# Shaping a minibinder against an mRNA interferase

The starting design is a 66-residue helical minibinder that lays its first two helices against an mRNA interferase from Alkalibacterium. The structures here are computed, and every effect on binding comes from calculation rather than experiment.

Target sequence: MSIPESGDIILVSLDPTKGHEQGGYRPCLVISQTYYNKRVNMCVVLPITHSKKGYPFEVELPSSLKTDGVILTDSINTIDIKARSFKIIETVPDKLLNKCRNNVSKLLGT

Starting design: MDEAEFRRVMKRLQRQPADESPEERRGRRAALILLQRALIAPPGSRERHWRRAERAIRRYDRALAR

Predicted structure:
Amino acid sequence: MSIPESGDIILVSLDPTKGHEQGGYRPCLVISQTYYNKRVNMCVVLPITHSKKGYPFEVELPSSLKTDGVILTDSINTIDIKARSFKIIETVPDKLLNKCRNNVSKLLGT
Amino acid sequence: MDEAEFRRVMKRLQRQPADESPEERRGRRAALILLQRALIAPPGSRERHWRRAERAIRRYDRALAR
């Protein structure tokens, strides 16, 4: 079974989540290091949504990718790879991955 | 910390306790954020990030034990 790697967009079911989106699969960008994903069987992801609000923490996906929408860099989630069904869709360019990681670092500063 | 313990701690930090005070919430979220940062950090800085996360987790656990 494939393990999500840094920069992968995965489609993952978040059935237990309340208050925002119910059921179904949501695209998420994997930002945790591949080495750690393999060791702990968990990964840190950022959700992707079509509901653009124009806030600075939103990062647009380039039109060259299959996935469209914005990455929410202030909505940091951890996924249990052993417990969740997921599908790897594509891998984003390193420049985009690094921009998202930088945003996360700035928002988590203190 | 081994895989099983890490996974257990991460899941615990992700869940909000029923009677959580604002101070406890800040501590839990701080510990969670630092643990998530340790998974994102480049290999060269991982030891520092792990130590910060462990200290934050201990602080949170002490607050709960009162």

The binder's helix 1 runs across target Val40, Met42, Thr78 and Asp80. Helix 2 meets target Ile31, Gln33, Val44 and Leu108, while helix 3 touches target Tyr36. Each trial modifies the best design so far and is compared with it.

## The main helices and the loop after helix 2

What happens when binder Arg7 goes to Trp and Ile33 to Gln? The modelled interface deteriorates sharply, with no reliable pose. Arg7 had formed a salt bridge with target Asp80 and hydrogen bonds to the target backbone at Val40 and Asn41, a network tryptophan cannot reproduce. Ile33 had rested on target Leu108, a greasy partner for glutamine. Either replacement could be responsible.

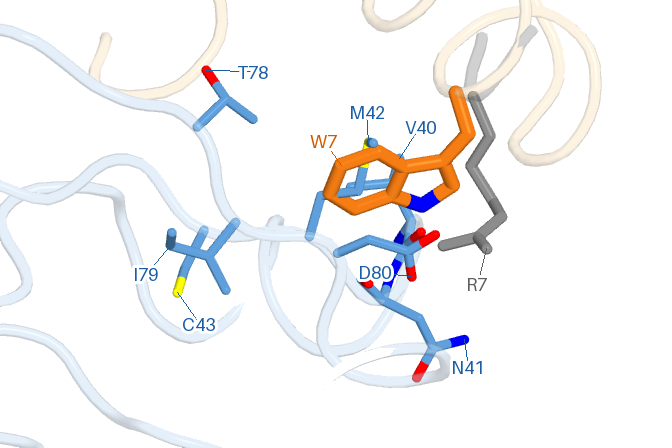
Arg7 to Trp, overlaid on the earlier pose near target Val40, Asn41 and Asp80, with the old side chain gray, the new one orange and target residues blue. In every panel, a dashed line is a polar contact in that particular model; the discussion ignores those that don't recur across predictions.

How does Ala41 to Val fare, in the binder's loop after helix 2? Predicted affinity is higher, and Val41 is kept. Both side chains only graze target Gln33 and Tyr36, and binder Ile40 loses its contact with target Val44, so the contacts do not explain the gain.

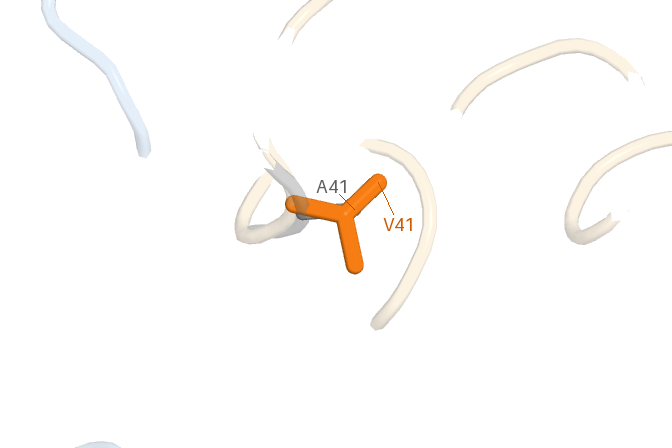
Ala41 to Val, with no target residue close enough to draw.

What about binder Leu13 to Met together with Ile40 to Leu? The modelled interface improves, and both carry forward. Neither residue at 13 steadily touches the target. Leu40 keeps the packing on target Ile31 and the backbone hydrogen bond to Gln33, trading Arg101 for Ser32. Binder Val41 and Pro42 gain backbone hydrogen bonds to target Tyr36, though binder Glu3 loses its polar contacts. The loop may sit better, but neither replacement can claim sole credit.

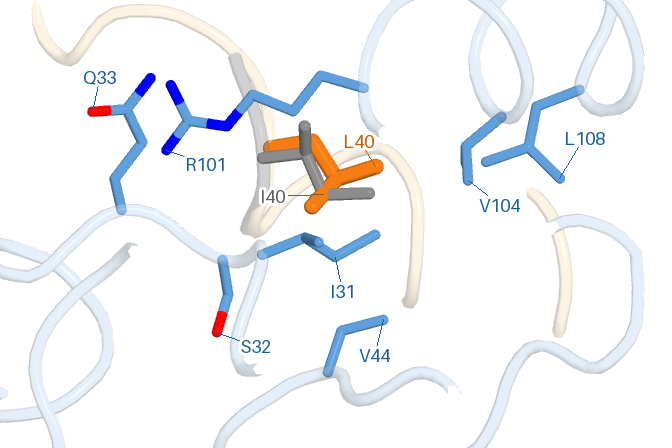
Ile40 to Leu among target Ile31, Ser32, Gln33 and Val44.

What follows from Ile33 to Leu and Leu40 to Glu, both in binder helix 2? Predicted affinity is far lower, and the binder's placement becomes uncertain. The first replacement preserves hydrophobic character. The second brings a charge to the spot beside target Ile31, making it the likelier cause.

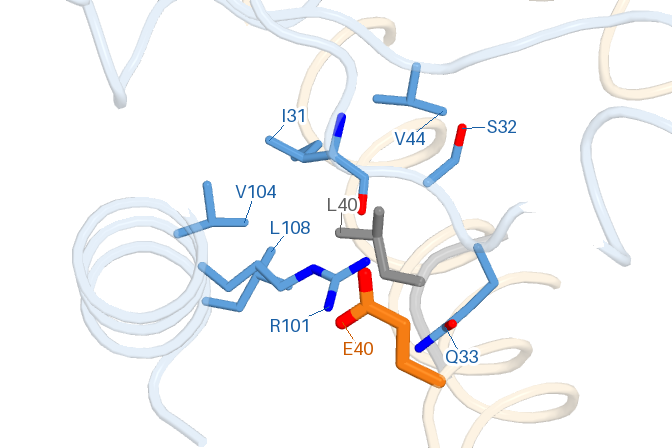
Leu40 to Glu near target Ile31, Val44 and Val104.

## Side chains along helices 1 and 2

What does Arg37 to Leu do in binder helix 2? The modelled interface deteriorates badly. Leucine touches target Leu108 and Thr110 just as arginine did, while binder Trp50 loses its packing on target Tyr36 and Val40. That distant loss may matter, but the local contacts offer no explanation.

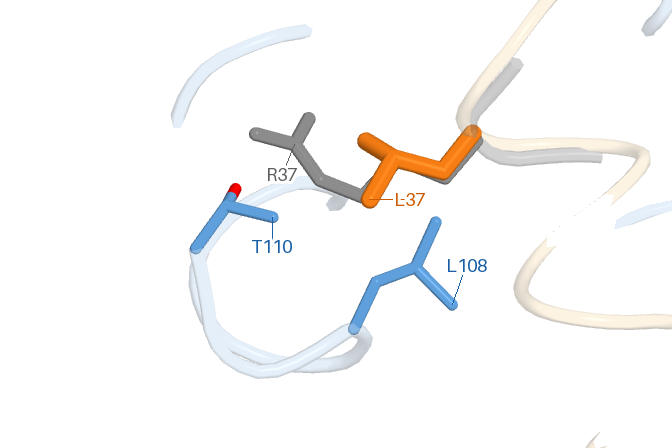
Arg37 to Leu beside target Leu108 and Thr110.

And Met10 to Asn, in binder helix 1? Predicted affinity is much lower, and no dependable pose emerges. Met10 had lain against target Met42 and Thr78. Asparagine is probably too short and polar to cover that surface.

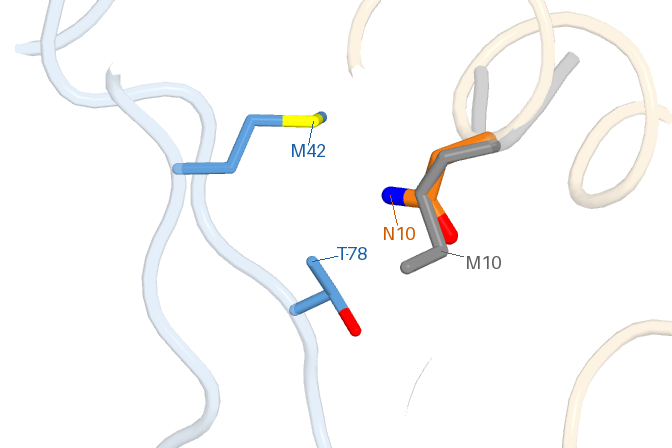
Met10 to Asn, overlaid on the earlier pose beside target Met42 and Thr78.

How do binder Leu39 to Lys and Leu40 to Phe work together? The modelled interface deteriorates severely, leaving the docking unresolved. Leu39 had nestled against target Tyr36 and Val44, and Leu40 against Ile31 and Ser32. A charge at the first site or a bulky ring at the second could spoil the fit.

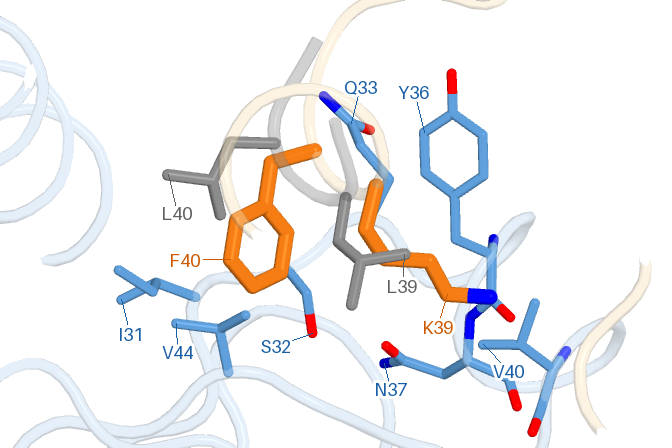
Leu39 to Lys and Leu40 to Phe, overlaid on the earlier pose near target Ile31, Tyr36 and Val44.

## Helix 2 and its neighbors

What if binder Ile33 to Leu is paired with Arg46 to Tyr, in helix 3? Predicted affinity is higher, and both join the best design so far. Leu33 still touches target Leu108, and Tyr46 still touches target Tyr36, now offering an aromatic partner. Binder Met1 gains contacts with target Tyr36, Arg39 and Val40 as binder Trp50 withdraws. The credit cannot be divided, but Leu33 is evidently tolerated, which further implicates Glu40 in the earlier pairing.

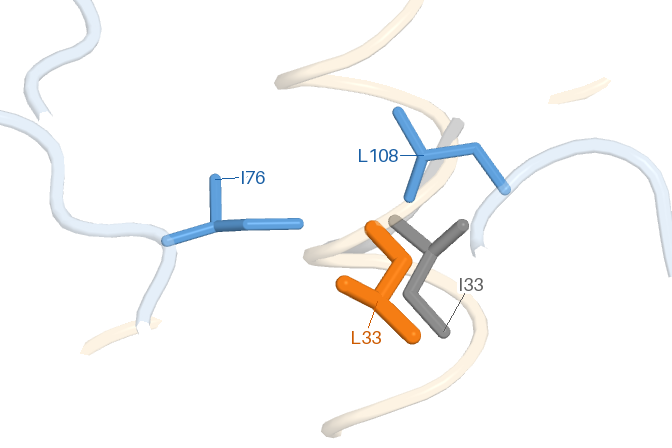
Ile33 to Leu beside target Ile76 and Leu108.

What comes of Gln36 to Lys in binder helix 2? The modelled interface deteriorates markedly. Gln36 had packed against target Val44 and Ile76 and hydrogen-bonded to Thr78. Lysine manages only a hydrogen bond to the Ile76 backbone, and binder Gln14 loses its bond to the Thr78 backbone. This partly nonpolar site seems to suit a neutral amide.

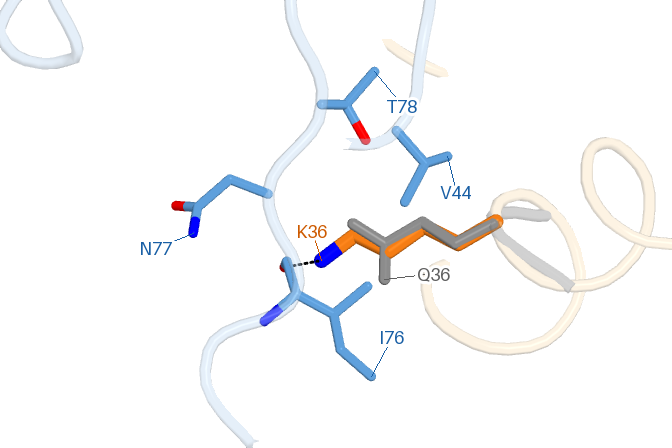
Gln36 to Lys near target Val44, Ile76 and Thr78.

How does the binder respond to Gln16 to Ala plus Leu40 to Ala? Predicted affinity is far lower, without a trustworthy pose. Gln16, in a loop, had no lasting target contact, whereas Leu40 had filled the space by target Ile31, Ser32 and Val44. Lost packing there is the more plausible cause.

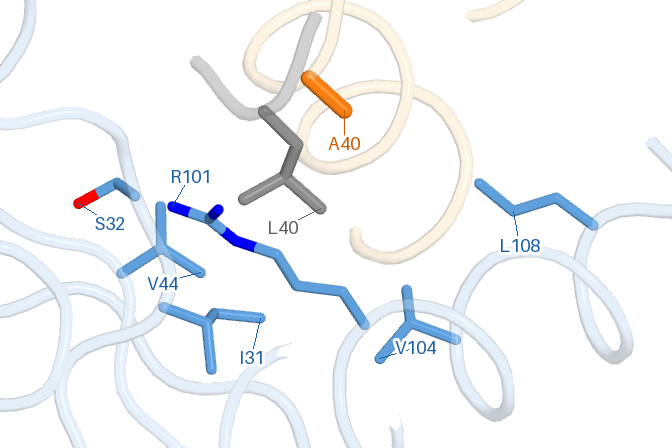
Leu40 to Ala near target Ile31, Ser32 and Val44.

What about Gly27 to Ala, within binder helix 2? Predicted affinity is essentially unchanged, and Gly27 stays. Alanine generally favors helices, but neither residue makes steady contact with the target.

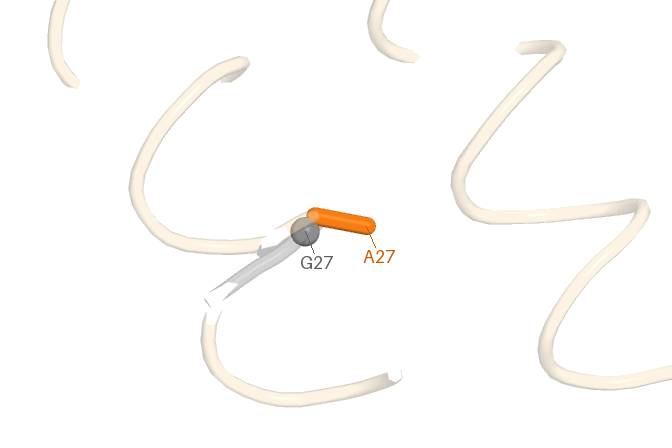
Gly27 to Ala, with no target residue near enough to show.

## The amino terminus and helix 1

What is the effect of binder Phe6 to Leu with Leu39 to Met? The modelled interface deteriorates greatly. Leu6 still touches target Val40, while Met39 keeps target Tyr36 and Val44 but exchanges Val40 for Ser32. Binder Met1 loses its contacts too. Thinner coverage of Val40 may outweigh gains elsewhere, including a salt bridge from binder Glu3 to target Arg39.

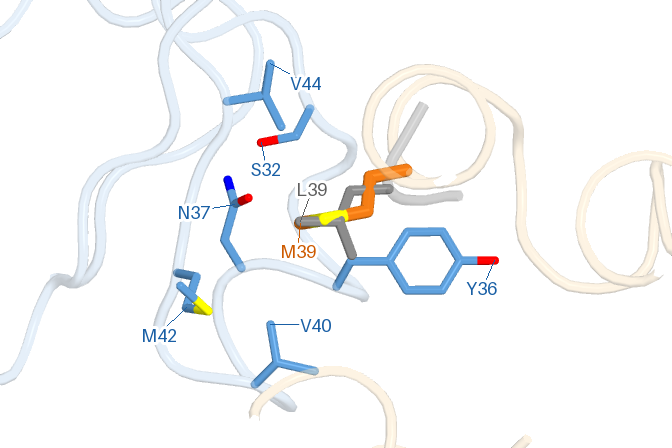
Leu39 to Met near target Ser32, Tyr36, Val40 and Val44.

How do binder Met1 to Gln and Gln36 to Phe fare? Predicted affinity is much lower. Gln1 lets go of target Tyr36, Arg39 and Val40. Phe36 leans on target Ile76 and Thr78, but loses Val44 and cannot make glutamine's hydrogen bond. Both losses could contribute.

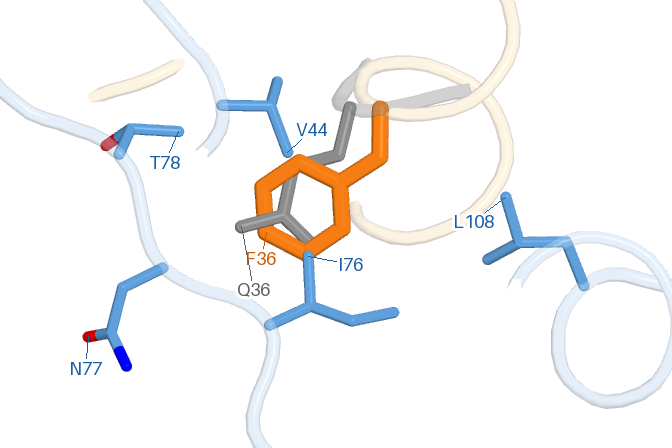
Gln36 to Phe near target Val44, Ile76 and Thr78.

What does Glu3 to Tyr do, early in binder helix 1? The modelled interface deteriorates. By this stage Glu3 again has a hydrogen bond to target Asn41 and a salt bridge with Lys82. Tyrosine loses both while keeping the packing on target Arg39 and Val40, and binder Met1 disengages. The negative charge appears useful here.

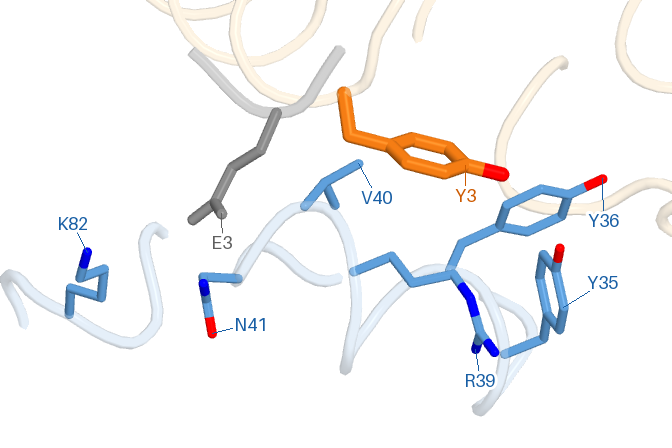
Glu3 to Tyr near target Arg39, Val40, Asn41 and Lys82.

What about binder Lys11 to Glu alongside Pro42 to Val? Predicted affinity is far lower, and the model cannot place the binder with confidence. Lys11 had formed a salt bridge with target Asp80, which glutamate would be expected to repel. Pro42 had made a backbone hydrogen bond to target Tyr36, and replacing it may also loosen the loop.

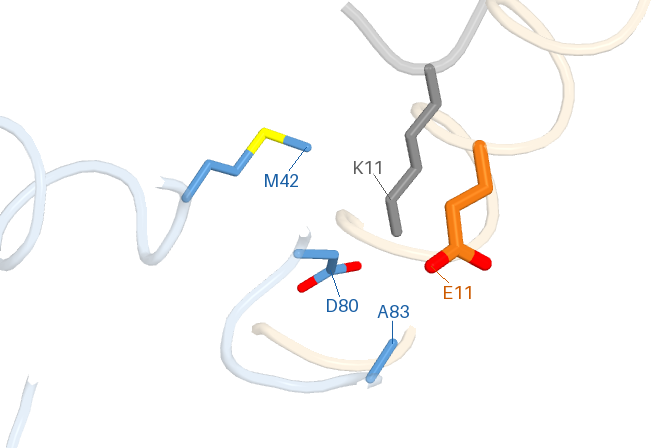
Lys11 to Glu, overlaid on the earlier pose beside target Met42 and Asp80.

What happens with binder Phe6 to Met alone? The modelled interface deteriorates sharply, and no convincing pose remains. Phe6 had pressed against target Val40. Together with the Leu6 variant, this suggests that a broad, rigid ring serves better than an aliphatic chain.

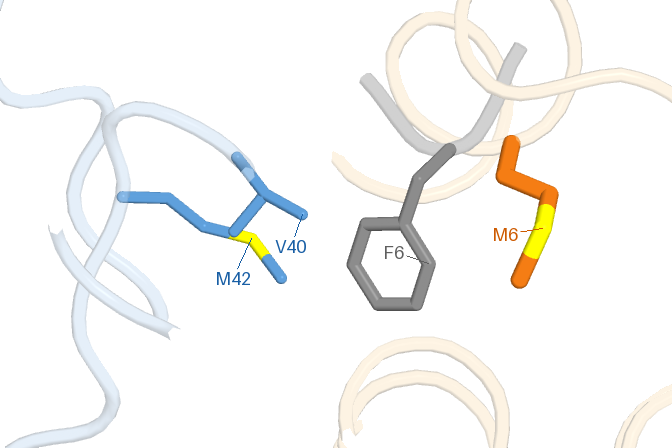
Phe6 to Met beside target Val40 and Met42.

## The assembled interface

The best design overall carries Leu13 to Met, Ile33 to Leu, Ile40 to Leu, Ala41 to Val and Arg46 to Tyr. Its predicted affinity is far higher than the starting design's, and its interface is modelled with confidence.

Final design: MDEAEFRRVMKRMQRQPADESPEERRGRRAALLLLQRALLVPPGSYERHWRRAERAIRRYDRALAR

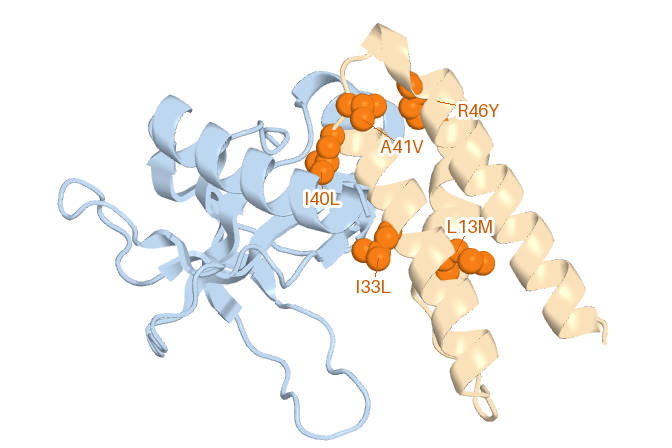
The final complex, with the target pale blue, the binder pale orange and side chains that differ from the start as orange spheres.

## What this target wants

The predictions favor nonpolar cover for target Tyr36, Val40, Met42 and Val44, supplied by binder Met1, Phe6, Met10, Leu39 and Tyr46. They also favor a medium-sized hydrophobe at binder position 40, against target Ile31, followed by Val41 and Pro42 in the loop. Binder Leu33 and Arg37 cover target Leu108.

The preferred polar partners are binder Arg7 and Lys11 for target Asp80, Glu3 for target Lys82, and the neutral Gln14 and Gln36 for target Thr78.

Single replacements argue against Tyr3, Met6, Asn10, Lys36 and Leu37 in the binder. Paired trials suggest, less firmly, avoiding a charged, tiny or aromatic residue at binder position 40, or giving up the positive charges facing target Asp80.